# Minibinder interface with a SAR116 DUF192 domain-containing protein

Target, a DUF192 domain-containing protein from the SAR116 cluster: MLVWSGGHVWAAERPDFEHAIIELDRGDGVILTFDVELAVTPRQQAYGLMHVANLPAAAGMLFIFKGERQRSFWMKNTLIPLDILFFDRGGGFVSAAQNAVPHSLESRLSAGPARYVLEINGGLMEKLGIGEATRLILPLQSTP

Starting design, a 71-residue minibinder: DDDDAAAFRFPFIDDGDFVLVRSKNASPSQRRAALLLFLYLRRNRRRGKRFTEDDLRRITRLFSRRIIDDD

Structure prediction before any mutation:
Amino acid sequence: MLVWSGGHVWAAERPDFEHAIIELDRGDGVILTFDVELAVTPRQQAYGLMHVANLPAAAGMLFIFKGERQRSFWMKNTLIPLDILFFDRGGGFVSAAQNAVPHSLESRLSAGPARYVLEINGGLMEKLGIGEATRLILPLQSTP
Amino acid sequence: DDDDAAAFRFPFIDDGDFVLVRSKNASPSQRRAALLLFLYLRRNRRRGKRFTEDDLRRITRLFSRRIIDDD
Repeated sequence: MLVWSGGHVWAAERPDFEHAIIELDRGDGVILTFDVELAVTPRQQAYGLMHVANLPAAAGMLFIFKGERQRSFWMKNTLIPLDILFFDRGGGFVSAAQNAVPHSLESRLSAGPARYVLEINGGLMEKLGIGEATRLILPLQSTP
Repeated sequence: DDDDAAAFRFPFIDDGDFVLVRSKNASPSQRRAALLLFLYLRRNRRRGKRFTEDDLRRITRLFSRRIIDDD
């Protein structure tokens, strides 16, 4: 985002995102695989999935924060419904906002501290049986 | 019935879209096979291929048999 005192904010160019394969363990013996973009820098996290008109079912975005705290997400400039899943530093499920409404400026707060946030197509939690027993599988877990 | 306890599958979502679903207990070789097939299918999807549910079942059966036999 470019900000000029007394001036204009132009649409920022979409940042480059690295890709990663992640897994969700449903807690019942089923593992789901997603191929996600990683939002690590503040610029990537602020941009998110803004302006994305089509997101394949196995795609998404994983937000990786340095700390673990309550997270606030919105749907500004977001064209498609999203399921927003909040995870703690150990990959444990914290809460989710299902079928978040496109363009909504409502703040969607995690129910507790979260270090990871996963955004996927709205409705996939229901279709794929993703619930409160779900864990985010981190291939290289390091002790913080 | 082909034993629906397969190590992995690609459930059809809609519009030629799919996800990879696997057993938590799949072997390391089965997990590797599933991931390689997943990436192959996603590449073809990005190039415009729209997979039917039958397509995904056929492709999974073919690749799973071949990779397992070669391990």

The site centered on the target strand running from V30 to D35. In the starting design, binder strand 1 paired with it through backbone hydrogen bonds from L20 and R22 to target T33 and I31. The preceding binder loop lay against target P56, A57, A58, K127 and L128, while binder helix 1 covered target I21, T33, D35 and A58.

All structures and outcomes here were computed rather than measured. Each variant was built on the best design so far, the current lead, and compared with it.

## Helix 1 and the paired strand

R42M replaced a helix 1 arginine that formed a salt bridge with target D35. The variant showed a gain in predicted affinity and became the current lead. M42 packed on target A58, binder F38 gained contacts with target I21 and F34, and binder R45 reached target P56. A flexible nonpolar side chain probably let the helix settle better against this hydrophobic patch.

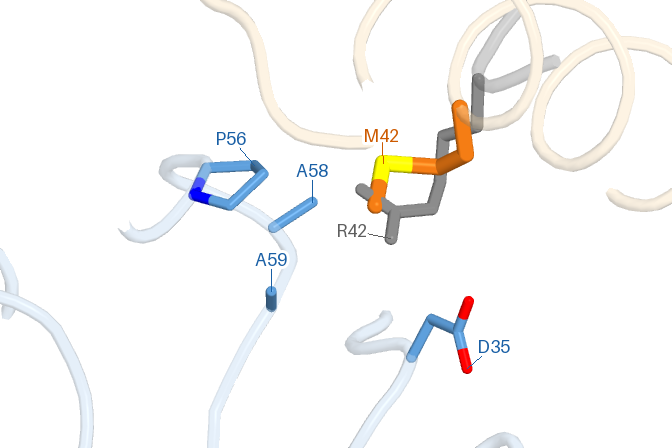
R42M near target D35, P56, A58 and A59, with the old side chain in gray, the new one in orange and target residues in blue. Throughout, dashed lines are the polar contacts of just the one model drawn; only those that persist from model to model count as bonds in the text.

R22I changed a strand residue that packed on target I31 and made a salt bridge with target E23. In the model, it impaired binding. The backbone hydrogen bond survived, but both side-chain contacts went, as did packing by binder V21 and L35. Binder R31 paired with target E23 instead, apparently without making up the loss.

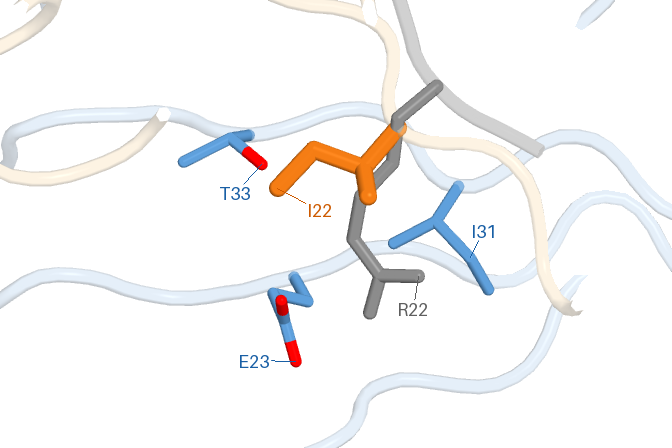
R22I near target E23, I31 and T33.

I13F/D17S/R22I combined that mutation with changes to binder I13, which touched target A57, and binder D17, which lay on target P56 and A57. The computed verdict was strongly unfavorable. F13 extended to target L124, K127 and L128, and S17 kept the aspartate's contacts, but binder D14, L35 and R45 lost theirs. R22I, already costly alone, probably explained part of the drop.

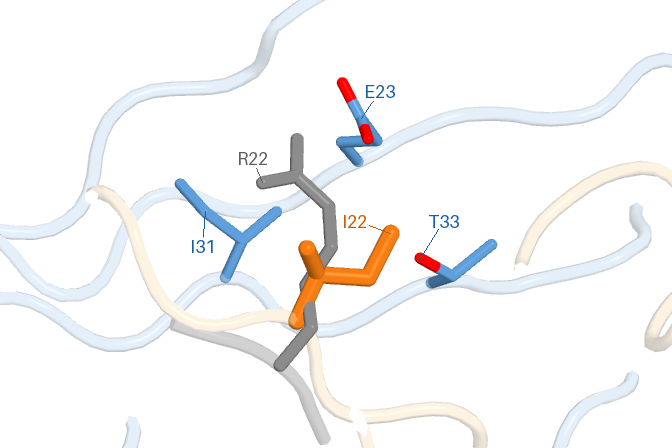
R22I from I13F/D17S/R22I, near target E23, I31 and T33.

## The loop before strand 1

D17W replaced the aspartate that packed on target P56 and A57 and hydrogen-bonded to the A57 backbone. This binder was predicted to grip the target less well. Tryptophan kept the packing and reached target N54, but the added surface apparently did not repay the lost hydrogen bond.

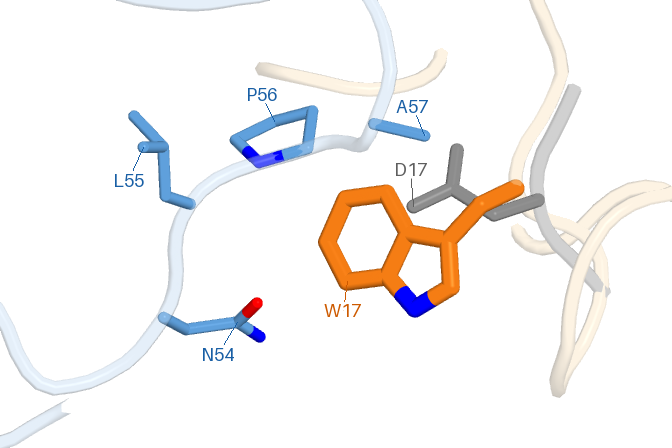
D17W near target N54, L55, P56 and A57.

D17S put a small polar residue at the same site. Its estimated affinity was lower than the current lead's. Serine kept the hydrogen bond but no longer packed on target P56 or A57. Together with D17W, this suggested that the position needed both the bond and the packing.

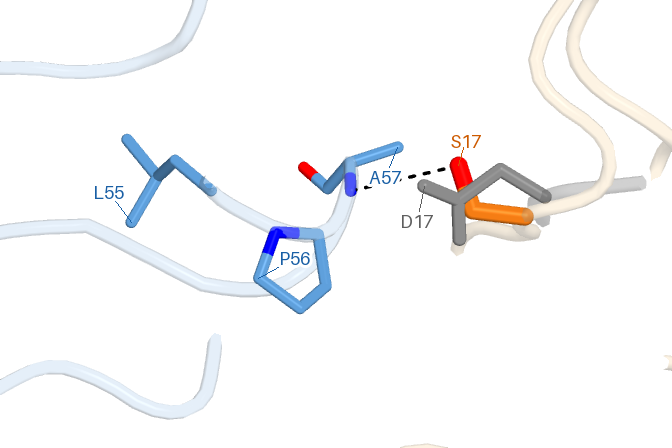
D17S near target L55, P56 and A57.

F18L altered a residue that only grazed target A57 and A58. The binder was expected to bind much worse. Leucine made similarly faint contact, but the binder shifted on the target. The ring may have supported the loop's shape, although the contacts did not reveal a cause.

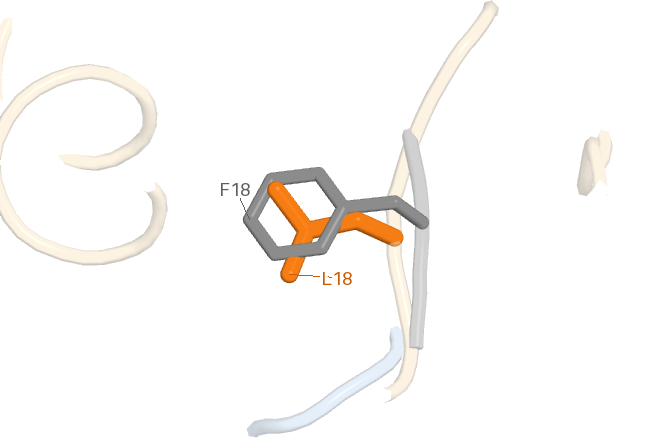
F18L, with no target residue close enough to be drawn.

F18T/L20F/S23L changed F18 along with binder L20, which paired with and packed on target T33, and binder S23, which skimmed target G29 and I31. Predicted affinity fell sharply. The complex could not be modeled with confidence, so neither the new contacts nor each mutation's share could be established.

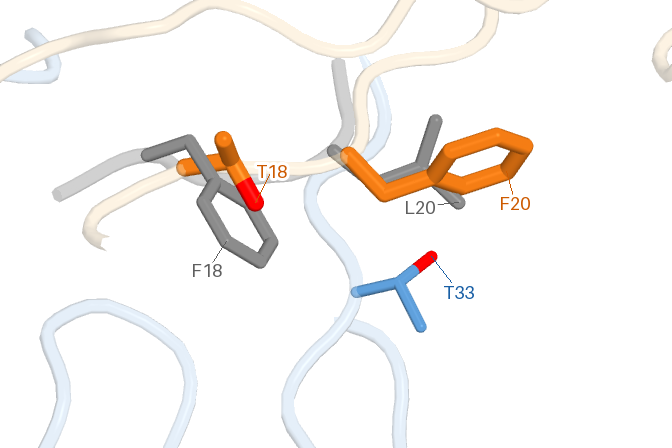
L20F and F18T near target T33.

## Along the target strand and its flanks

R46K exchanged a helix 1 arginine that formed a salt bridge with target D35. In the model, binding was essentially unaffected. Lysine kept the bridge, suggesting that either long, positive side chain served.

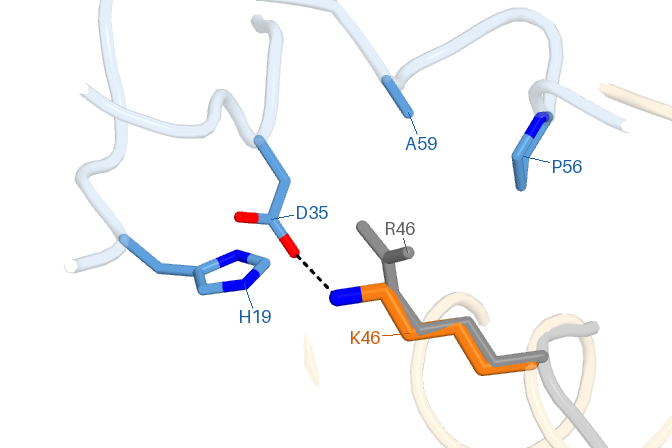
R46K near target H19, D35, P56 and A59.

V19I enlarged a loop residue resting on target A57, A58 and L128. The computed verdict was neutral. Isoleucine kept A58 and L128 and traded A57 for target F34, so the extra methyl group seemed to fit without adding much.

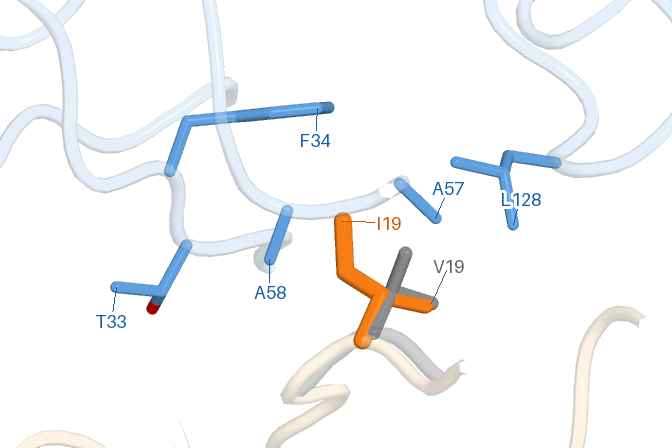
V19I near target T33, F34, A57, A58 and L128.

S23Q lengthened the serine lying at the fringe of target G29 and I31. The predicted grip was about the same. Glutamine only brushed G29, consistent with a side chain that contributed little to the interface.

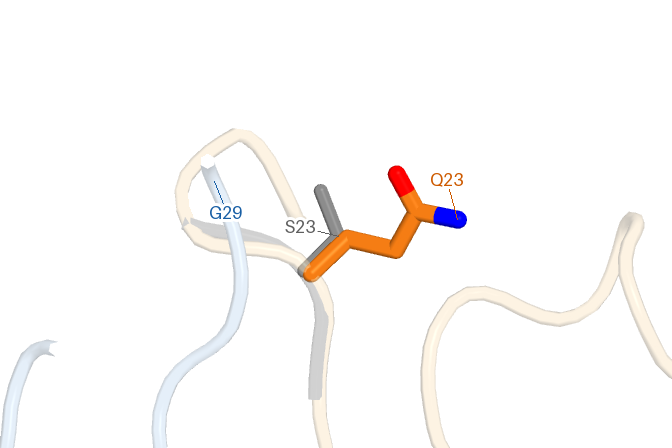
S23Q near target G29.

F38Y added a hydroxyl to the helix 1 ring that packed on target I21, T33, F34, D35 and A58. Estimated affinity was far below the current lead's. Tyrosine retained only A58, and binder L35 came away from target I21. This snug, largely nonpolar site probably had no room or hydrogen-bond partner for the hydroxyl.

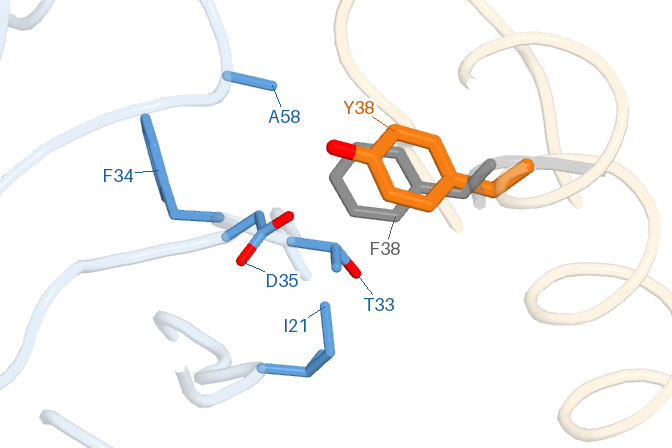
F38Y near target I21, T33, F34, D35 and A58.

D14N removed the charge from the binder's salt bridge with target K127. The variant was expected to bind much as before. Asparagine hardly contacted K127, so the bridge seemed dispensable, as ion pairs exposed to water often are.

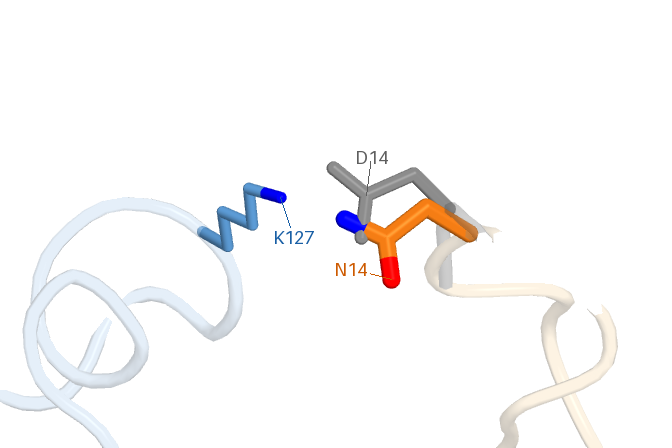
D14N near target K127.

D14S/F38L/R50E changed both of those positions and binder R50, which lightly touched target N54. A large loss of affinity was predicted. L38 packed only on target T33, S14 scarcely reached target K127, and E50 made no lasting contact. Losing the ring's broad packing was a plausible cause, though F38L was not tested alone.

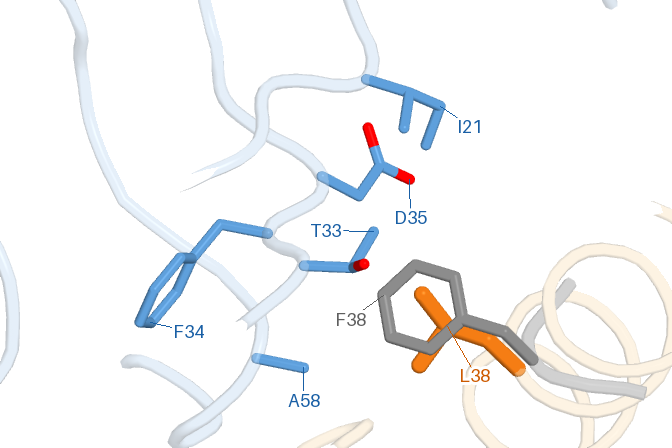
F38L from D14S/F38L/R50E, near target I21, T33, F34, D35 and A58.

R22Y/F38M/R46T replaced the same ring and the arginines paired with target E23 and D35. Modeled binding was severely impaired. Y22 hydrogen-bonded to target E23 and packed on target I31 and T33, M38 kept most of the ring's contacts, and T46 lost hold of the target. Binder L35 also left target I21. The missing salt bridges and the missing ring could each have contributed.

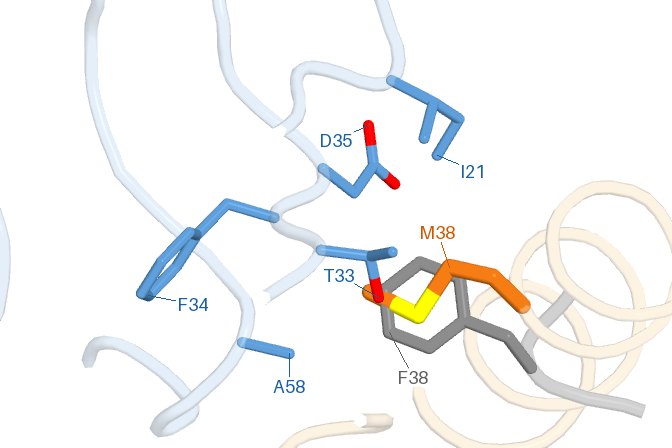
F38M from R22Y/F38M/R46T, near target I21, T33, F34, D35 and A58.

## Around the target loop from N54 to A59

F8V/V19A/Y40E shortened binder V19, which sat on target A57, A58 and L128, and changed binder F8 and Y40, neither of which had stable target contacts. The computed verdict was favorable, and this variant became the current lead. A19 packed only on L128, V8 and E40 stayed off the interface, and binder M42 gained target A59. These contacts did not clearly explain the improvement, and no single mutation could be credited.

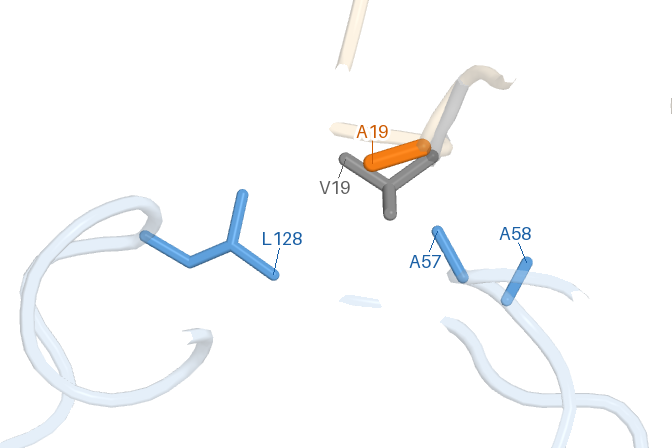
V19A from F8V/V19A/Y40E, near target A57, A58 and L128.

L37A/M42V/L62D replaced binder M42, by then packed on target P56, A58 and A59, and two leucines with no persistent target contact. The predicted grip was weaker. V42 only grazed target D35 and A58, and binder A19 lost target L128, although binder F18 gained A58. Valine was probably too short, but the leucine mutations may also have disturbed the binder's fold.

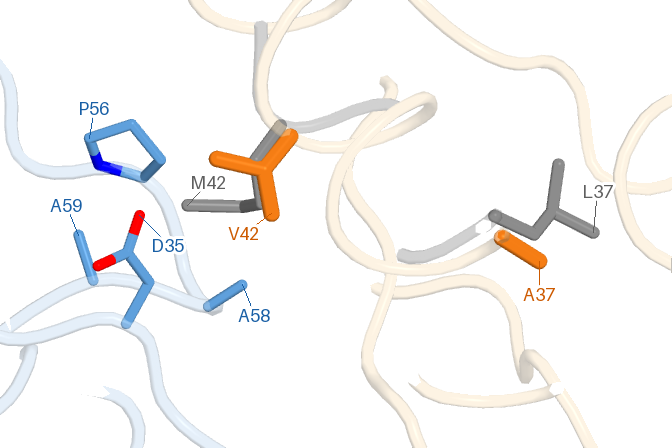
M42V and L37A near target D35, P56, A58 and A59.

R45S shortened a helix 1 arginine that hydrogen-bonded to target N54 and packed on target P56. Estimated affinity was lower than the current lead's. Serine made only faint contact with P56, while binder D17 lost its packing there and binder A19 left target L128. The arginine's reach probably helped hold the binder against this target loop.

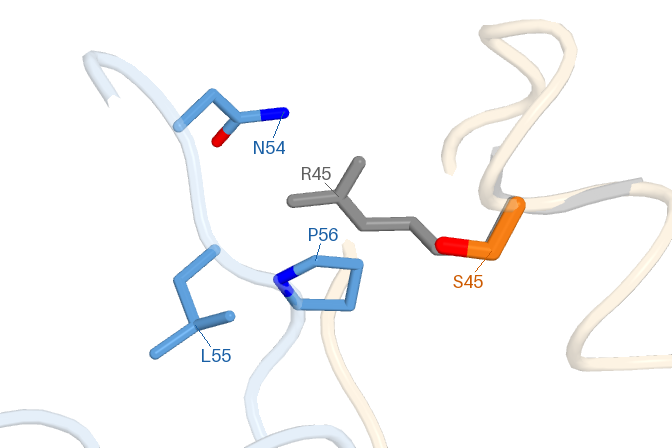
R45S near target N54, L55 and P56.

I13Y put an aromatic ring in place of the loop isoleucine touching target A57. The binder was expected to bind far worse. Tyrosine still packed on A57, but binder A19 lost target L128. Bulk here may have displaced the binder loop, which would also fit the variant containing I13F, though the contact changes were small for so large a drop.

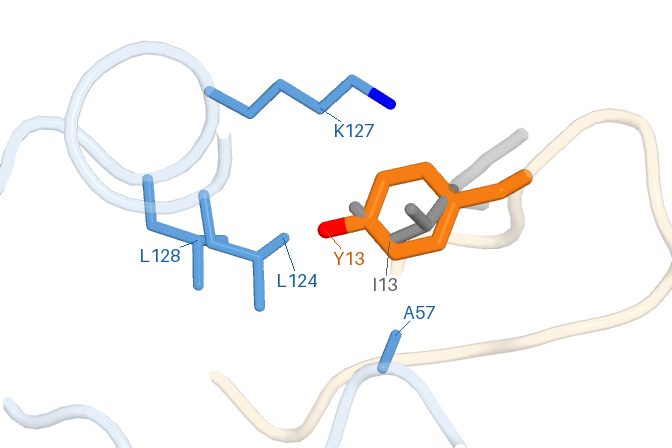
I13Y near target A57, L124, K127 and L128.

## The assembled interface

The best design overall carried F8V/V19A/Y40E/R42M. Its interface was modeled with confidence, and its predicted binding was far better than the starting design's.

Final design: DDDDAAAVRFPFIDDGDFALVRSKNASPSQRRAALLLFLELMRNRRRGKRFTEDDLRRITRLFSRRIIDDD

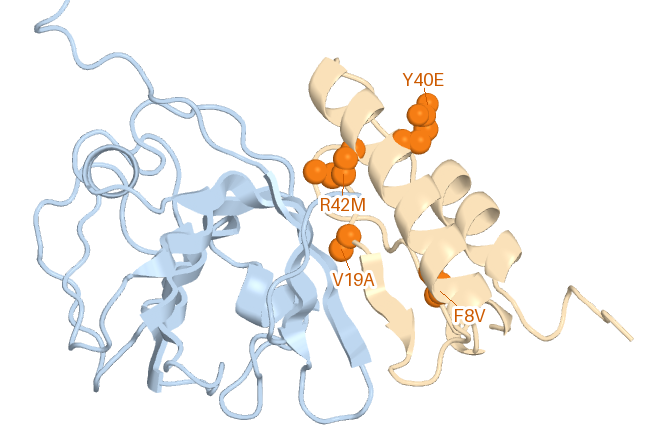
The final complex, with the target in pale blue, the binder in pale orange and side chains that differ from the start as orange spheres.

The predictions favored a binder strand paired with target I31 and T33, with arginine at position 22 to reach target E23. On helix 1, they favored phenylalanine at 38 over the patch around target I21 and F34, and a long nonpolar methionine at 42 against target P56, A58 and A59. Arginine suited binder position 45, beside target N54 and P56, and either arginine or lysine suited 46, opposite target D35.

In the binder loop, the models preferred aspartate at 17 for both packing and hydrogen bonding at target A57, along with isoleucine at 13 and phenylalanine at 18. Position 19 accepted small to medium aliphatic side chains, while 14 and 23 tolerated the polar substitutions tested singly. The predictions argued against an aromatic ring at 13, a hydroxyl on the ring at 38, shorter side chains at 22 or 45, and replacing F18, despite its slight contact with the target.